Fitting a minibinder to a helical site on a RelE/StbE family toxin

How can a small protein grip a surface where greasy and charged groups lie side by side? Covering hydrocarbon is generally favorable, but taking water away from a charge is costly unless a suitable partner replaces it. That is the problem posed by this site on a RelE/StbE family addiction module toxin from Coriobacteriia. All structures and binding effects described here are computed, not measured.

The target sequence, which may be one domain of the toxin: MACRVKIQPTASKELEGIVAYLSSFGPNTAASFLDEWENALERLREESIIHRLSRFDILARLGYCTILIKGYIALYFIEDGDVIIAHLFHQSQDYANIVLNGI

The starting binder, 92 residues long: SKLEREIKENKKSVRNYKRLIRFNENAIEYHKADIKLLAAMGPGASVEGLDADESKELIKIHKRIIALYKKEIKKLKKEIKKLKKELAKEEA

Computed backbone of the complex, before any changes:
Amino acid sequence: MACRVKIQPTASKELEGIVAYLSSFGPNTAASFLDEWENALERLREESIIHRLSRFDILARLGYCTILIKGYIALYFIEDGDVIIAHLFHQSQDYANIVLNGI
Amino acid sequence: SKLEREIKENKKSVRNYKRLIRFNENAIEYHKADIKLLAAMGPGASVEGLDADESKELIKIHKRIIALYKKEIKKLKKEIKKLKKELAKEEA
Repeated sequence: MACRVKIQPTASKELEGIVAYLSSFGPNTAASFLDEWENALERLREESIIHRLSRFDILARLGYCTILIKGYIALYFIEDGDVIIAHLFHQSQDYANIVLNGI
Repeated sequence: SKLEREIKENKKSVRNYKRLIRFNENAIEYHKADIKLLAAMGPGASVEGLDADESKELIKIHKRIIALYKKEIKKLKKEIKKLKKELAKEEA
């Protein structure tokens, strides 16, 4: 049975920013990212997926899992069997501090 | 052939611009829904830290991006037509 994947407004806004940035390099760059984003959402819907906790202790203790998408990291958690995507960052960002400062 | 590869790559770009247009159209609908929510909440309200004027500005930006991509598609379709004519000459 596939689970639902929900995207929080914060992550949707971050996705818009990433697509706008990548579009500045041409439509193929942005579309390639969107292909991998859609593939990641499909993988997250699969019952067999192994959810990997964040490598940062504080985020892991809060229940955040991660999935890599072409140099970006989606932070998500599980709520009532649903995957909830909360953030989308470039993997080079100090995203643990960004999330903690927003709590 | 080289012409066949160029036609294929240009067709791919057309498809990818159409995907980006749909992405921008969906973003516009999202911001329109936010504007409706903000109107119901009253003056000084925000959704995701954006007020109604900021959401309207984002809609304008998305509309400009869509218009730009439609122009790029038009250019690519003309180039594809030109390349198909050149390919037909080579096969003659």

The site is helical. It offers nonpolar surface at Pro9, Leu15, Val19, Pro27, Ala30, Ala31 and Leu34, polar groups at Ser12, Ser23 and Asn28, and charges at Lys13, Glu16, Asp35 and Glu38. Each variant makes one binder mutation in the best design so far, initially the starting design, and is compared with it.

Problem: Ser13, in the binder's first helix, can be exchanged for a longer polar residue. What does Ser13 to Gln do?

Solution: The mutation is predicted to weaken binding and is dropped. Serine only grazes the target's Asn28. Glutamine has more reach, but the variant cannot be placed reliably on the target, so the contacts leave the loss unexplained.

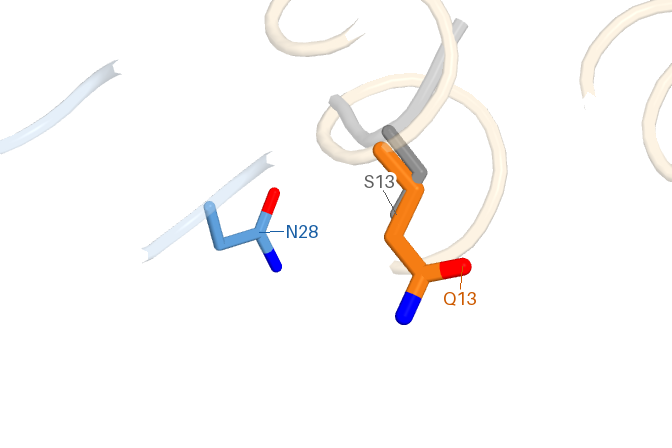
Ser13 to Gln near target Asn28, overlaid on the earlier pose, with the old side chain gray, the new one orange and target residues blue. The close-ups each come from a single predicted structure, whose polar contacts are dashed; only those that persist from model to model count as bonds in the text.

Problem: What happens when Asn16, a turn along the same helix, changes to Thr?

Solution: This variant is predicted to bind worse, so Asn16 stays. Asparagine lies against the target's Pro27 and Ala31 and hydrogen-bonds to its Asn28. The new binding geometry is uncertain, but the shorter, branched threonine may be unable to do both jobs.

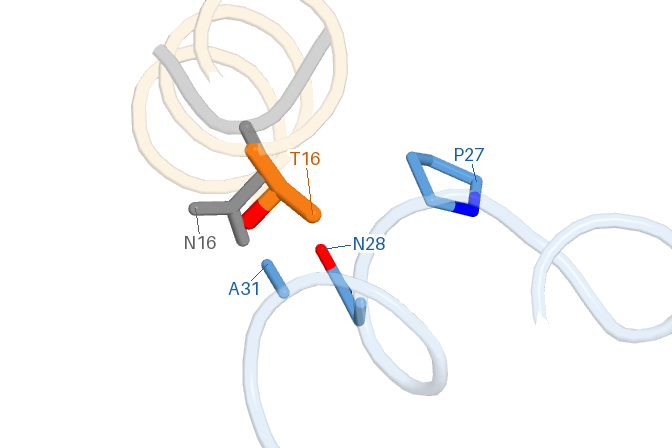
Asn16 to Thr, overlaid on the earlier pose, with target Pro27, Asn28 and Ala31.

Problem: Tyr17 to Ser, also in the first helix, keeps a hydroxyl and removes a ring. How does it fare?

Solution: Weaker binding is predicted, and Tyr17 is retained. Tyrosine rests against the target's Pro27, and aromatic rings generally pair well with proline. Serine probably leaves that surface uncovered, although no dependable complex is available to show it.

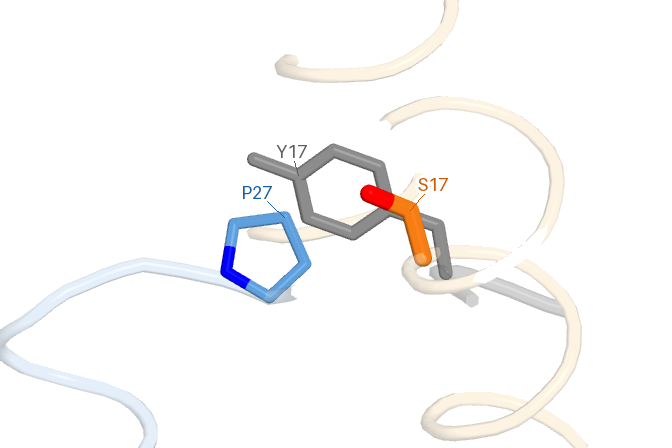
Tyr17 to Ser beside target Pro27.

Problem: How does an unbranched polar residue serve at position 16, with Asn16 to Ser?

Solution: It is predicted to weaken binding and is discarded. Serine's contacts cannot be assigned with confidence. Since threonine also loses, branching alone is an unlikely cause, and the length and amide of asparagine may be what suit the target's Pro27, Asn28 and Ala31.

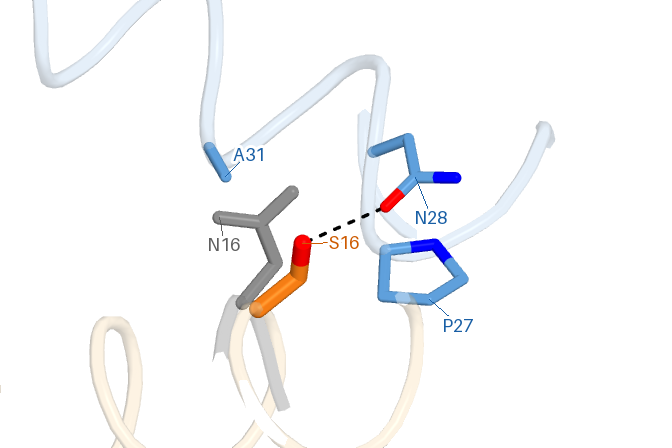
Asn16 to Ser with target Pro27, Asn28 and Ala31.

Problem: Farther along the first helix, what is the effect of His31 to Met?

Solution: The variant is predicted to bind worse, and His31 remains. Histidine hydrogen-bonds to the target's Glu16. The variant's placement is unresolved, but the methionine side chain has no donor and would presumably deprive the carboxylate of a partner.

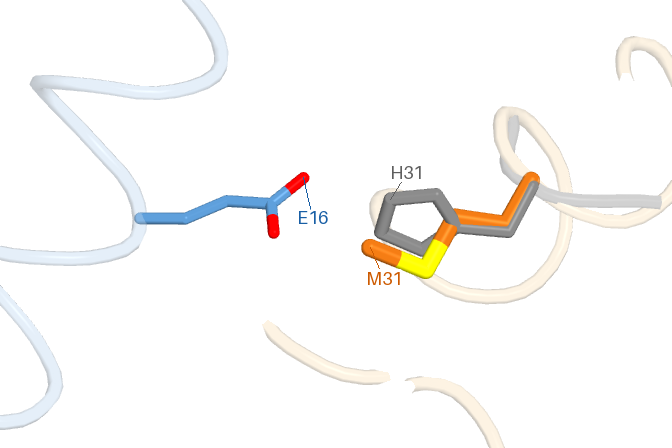
His31 to Met, overlaid on the earlier pose, with target Glu16.

Problem: Leu20 to Lys adds a positive charge to the first helix. What follows?

Solution: Binding is predicted to weaken, so leucine is kept. It covers the target's Pro27 and Ala30, both nonpolar. No reliable arrangement emerges for lysine, which plausibly loses leucine's fit while bringing a charge to a patch that cannot balance it.

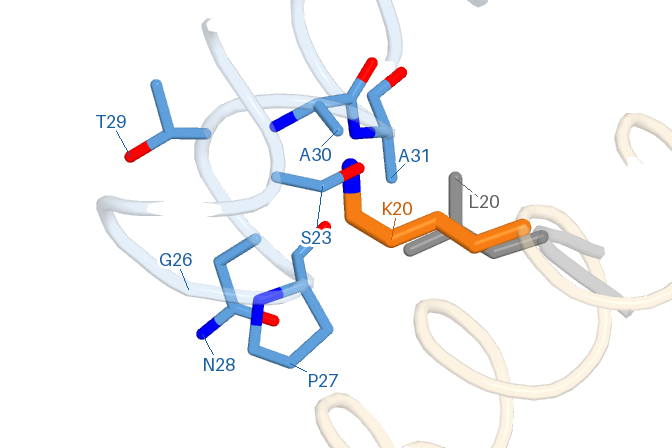
Leu20 to Lys, overlaid on the earlier pose, with target Ser23 and Gly26 through Ala31.

Problem: Leucine favors helices. What does His31 to Leu do?

Solution: This mutation is predicted to weaken binding and is set aside. Its contacts are uncertain, but like methionine, leucine cannot replace the hydrogen bond to the target's Glu16. Any benefit to the helix apparently falls short of that cost.

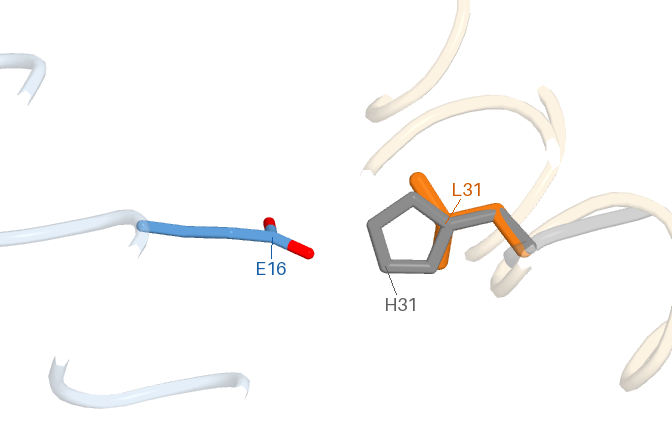
His31 to Leu, overlaid on the earlier pose, with target Glu16.

Problem: What comes of trimming a long first-helix side chain, Arg19 to Ala?

Solution: The trimmed binder is predicted to bind worse, so Arg19 stays. Arginine forms salt bridges with the target's Asp35 and Glu38. Alanine has neither the reach nor the charge for this, a likely explanation even though the variant has no well-defined bound position.

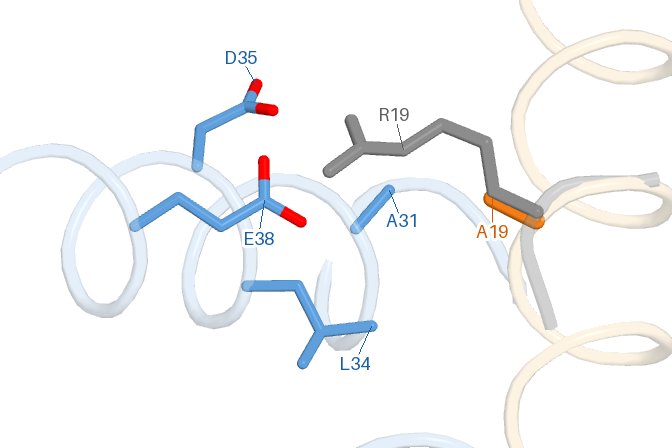
Arg19 to Ala, overlaid on the earlier pose, with target Ala31, Leu34, Asp35 and Glu38.

Problem: Ser46 to Thr adds a methyl group in the loop between the binder's helices. Does it matter?

Solution: It is predicted to weaken binding and is not kept. Ser46 has no lasting contact with the target, and the variant's docking is uncertain. A change in loop shape is conceivable, but the contacts give no explanation.

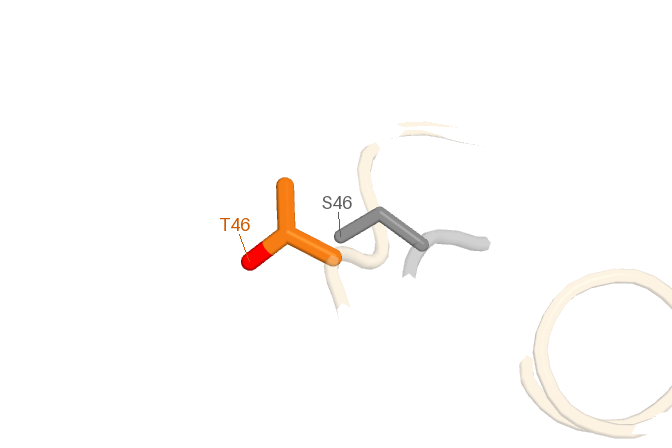
Ser46 to Thr, with no target residue close enough to be drawn.

Problem: How does the binder respond to an exchange of isomers, Leu20 to Ile?

Solution: It is predicted to bind worse, and Leu20 remains. Isoleucine is similarly greasy but branches closer to the backbone. With no trustworthy view of the new contacts, the inference is that the target's Pro27 and Ala30 select for shape as well as nonpolar character.

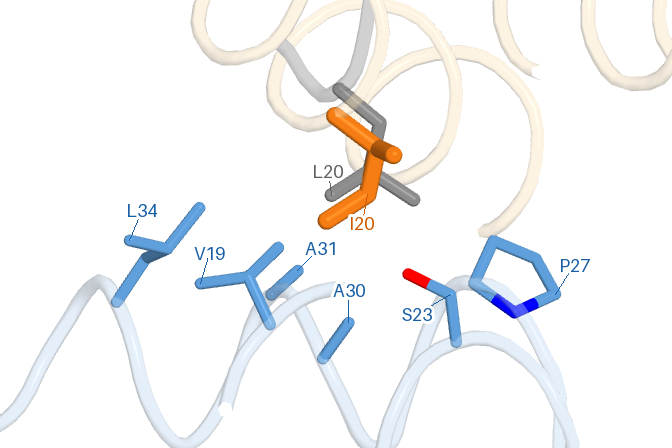
Leu20 to Ile, overlaid on the earlier pose, with target residues including Pro27 and Ala30.

Problem: His31 to Phe trades one aromatic ring for another. What is the result?

Solution: Weaker binding is predicted, so histidine stays. The variant cannot be positioned with confidence. Methionine, leucine and phenylalanine differ in shape, yet all lack a side-chain donor for the target's Glu16, which suggests that the hydrogen bond is what matters here.

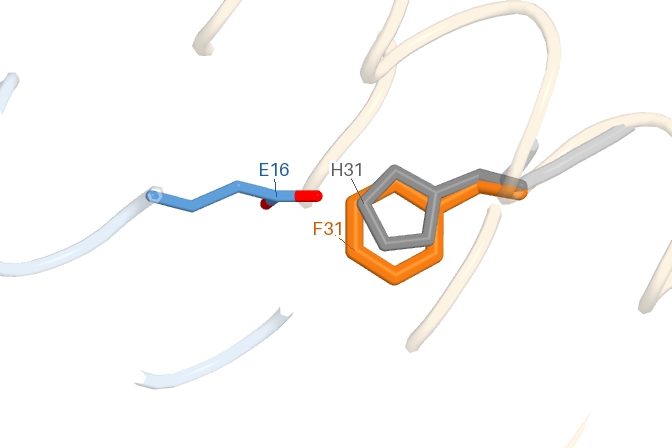
His31 to Phe, overlaid on the earlier pose, with target Glu16.

Problem: In the binder's second helix, what does Tyr69 to Trp do?

Solution: The mutation is predicted to strengthen binding, and this variant becomes the best design so far. Tyrosine hydrogen-bonds to the target's Ser23, whereas tryptophan lies against that residue. Elsewhere, the binder's Leu50 gains contact with the target's Lys13. The broader ring may more than repay the lost hydrogen bond, since such bonds are often worth little where water competes for them.

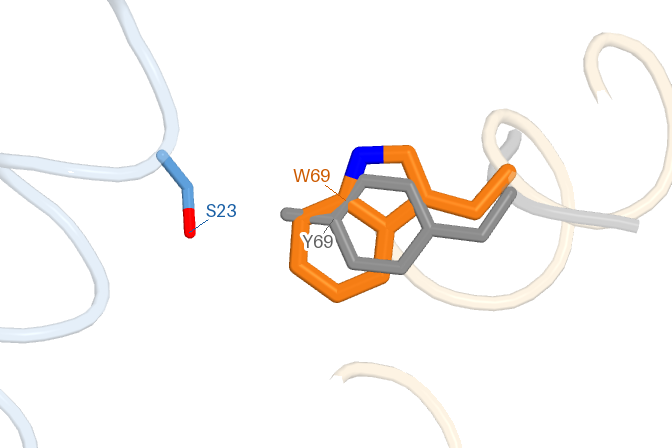
Tyr69 to Trp beside target Ser23.

Problem: With Trp69 in place, what is the effect of Glu48 to Pro in the loop?

Solution: This variant is predicted to bind far better, and Pro48 is carried forward with Trp69. Glutamate lies against the target's Pro9 and makes a backbone hydrogen bond to its Lys13. Proline merely brushes Pro9, but the contacts around it reorganize. The binder's Gly49 now supplies the backbone bond to Lys13, Leu50 moves from Lys13 to Pro9, and Glu54 in the second helix gains a salt bridge to Lys13. Proline restricts the backbone, so it may act by holding the loop in a shape that presents these neighbors well.

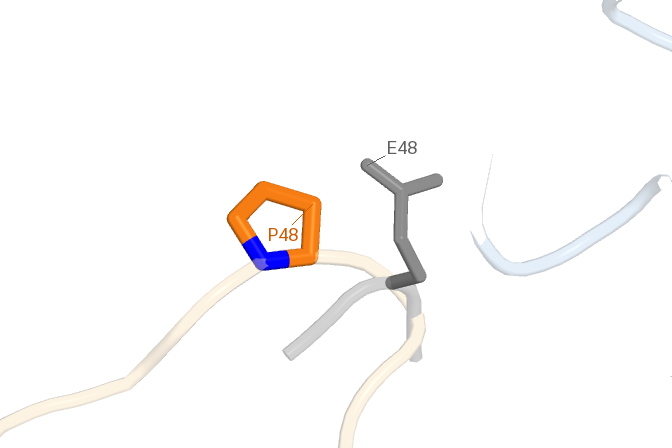
Glu48 to Pro, with the old binder overlaid on the new pose and no target residue close enough to be drawn.

Problem: Methionine is nonpolar, unbranched and flexible. How does Leu20 to Met fare?

Solution: It is predicted to weaken binding greatly and is rejected. Leucine's contacts with the target's Pro27 and Ala30 give way to a complex too uncertain to interpret. Together with lysine and isoleucine, this points to a need for leucine's particular shape.

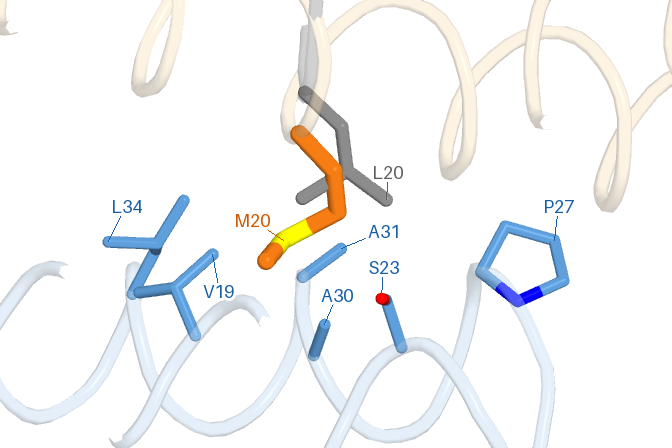
Leu20 to Met, overlaid on the earlier pose, with target residues including Pro27 and Ala30.

Problem: Phe23 to Tyr adds a hydroxyl to a ring in the first helix. What happens?

Solution: The variant is predicted to bind worse, so Phe23 stays. Phenylalanine nestles among the target's Leu15, Glu16, Val19 and Leu34. Tyrosine keeps the nonpolar partners but loses Glu16. The binder's Ala27 and His62 also lose their packing against Glu16, although its Asn16 gains packing against the target's Asn28. Making room for a hydroxyl in this greasy patch may shift the binder.

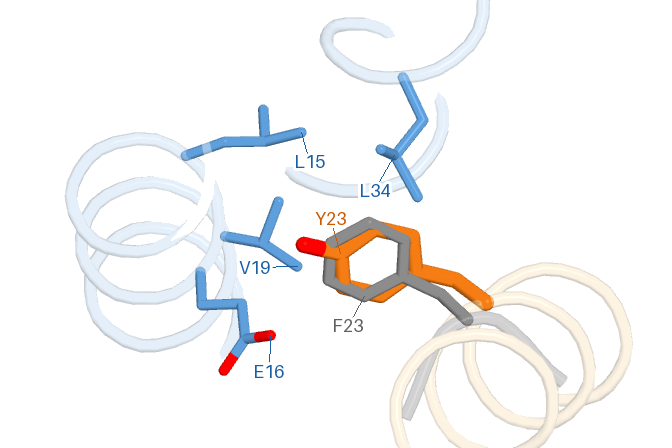
Phe23 to Tyr among target Leu15, Glu16, Val19 and Leu34.

Problem: One helical turn farther on, what does Ala27 to Lys do?

Solution: Binding is predicted to weaken, and alanine is retained. Both side chains touch the target's Glu16, and lysine adds a hydrogen bond to its Ser12, so the contacts alone do not explain the loss. Confining a long, charged side chain without giving it a salt bridge may cost more than the new bond returns.

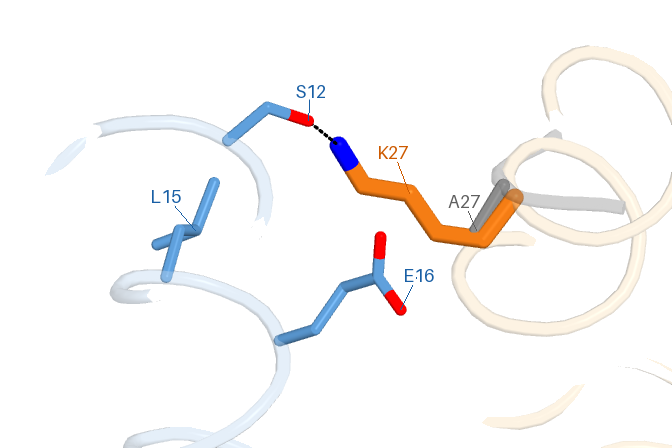
Ala27 to Lys with target Ser12, Leu15 and Glu16.

Problem: Tyr30 to Arg replaces a first-helix ring with a positive charge. How does it compare?

Solution: The variant is predicted to bind better, and Arg30 joins Pro48 and Trp69. Tyr30 touches the target's Pro9 in the starting design but by this stage has no consistent partner. Arginine forms a salt bridge with the target's Glu16, while the binder's His31 gains packing against Glu16 and its Leu58 against the target's Lys13. The likely benefit is that an underused position now offers a complementary charge at a suitable distance.

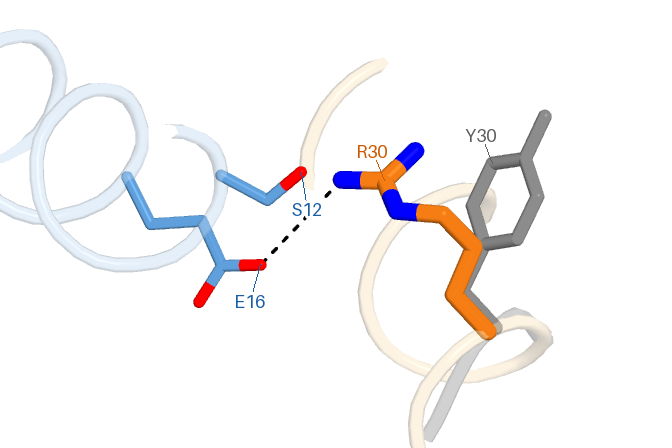
Tyr30 to Arg with target Ser12 and Glu16.

Problem: What follows from Lys12 to Arg, which keeps the charge at this first-helix position?

Solution: Predicted binding is essentially unchanged, so Lys12 stays. Lysine skims the target's Asn28, and arginine makes fuller contact with it. Extra contact at what appears to be the rim of the site seems to count for little.

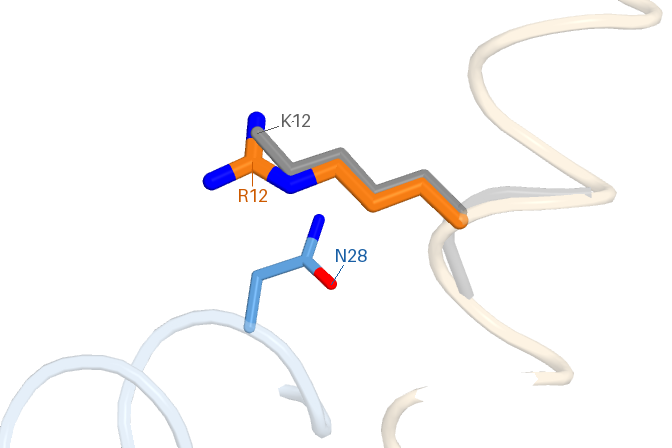
Lys12 to Arg beside target Asn28.

Problem: His62 to Arg puts a longer, positively charged side chain on the second helix. What is the effect?

Solution: This variant is predicted to bind far worse, and His62 is kept. Histidine both touches and hydrogen-bonds to the target's Glu16. Arginine stays in contact and forms a salt bridge, but the binder's His31 loses its hydrogen bond and packing with Glu16, and Gly49 loses its backbone bond to the target's Lys13. The larger side chain probably disturbs a network worth more than the new ion pair.

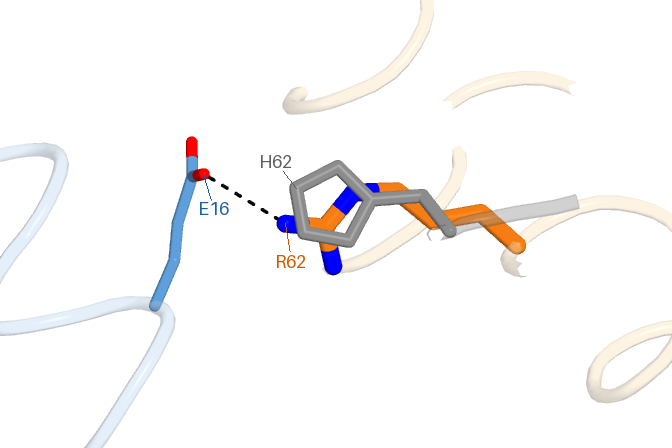
His62 to Arg beside target Glu16.

The best design overall combines Tyr69 to Trp, Glu48 to Pro and Tyr30 to Arg. It is predicted to bind far better than the start, and its interface is modelled with confidence.

Its sequence: SKLEREIKENKKSVRNYKRLIRFNENAIERHKADIKLLAAMGPGASVPGLDADESKELIKIHKRIIALWKKEIKKLKKEIKKLKKELAKEEA

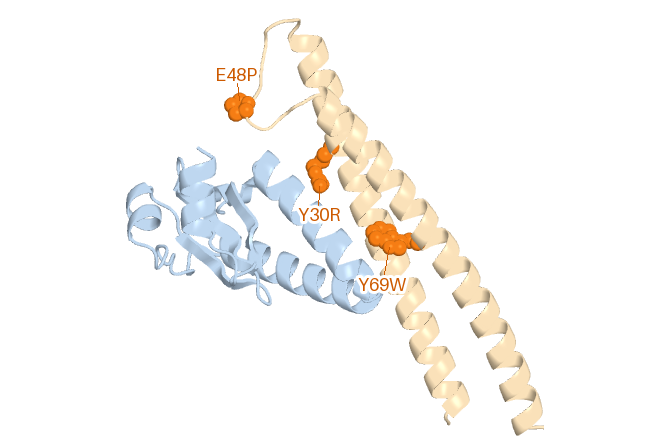
The whole final complex, with the target pale blue, the binder pale orange and the side chains that differ from the start as orange spheres.

Against this target, the predictions favor a first helix with closely fitted nonpolar side chains: Phe23 for the target's Leu15, Val19 and Leu34, Leu20 for its Pro27 and Ala30, and Tyr17 for Pro27. Beside these, they favor the amide of Asn16 facing the target's Asn28 and the positive charge of Arg19 facing its Asp35.

Around the target's Glu16, the preferred binder has compact hydrogen-bonding residues at His31 and His62, a small Ala27, and a charge supplied by Arg30. Proline is favored at loop position 48, with the binder's Leu50 meeting the target's Pro9 and its Gly49, Glu54 and Leu58 engaging the target's Lys13. A broad ring at Trp69 covers the target's Ser23.

The predictions argue against reshaping Leu20, adding a hydroxyl to Phe23, making position 31 nonpolar, or shortening Asn16, Tyr17 or Arg19. Even the modest enlargements tried at Ser13 and Ser46 are disfavored. A positive charge near the target's Glu16 is predicted to help from position 30 but to hurt from 27 or 62, so each new contact should be weighed against what it may disturb.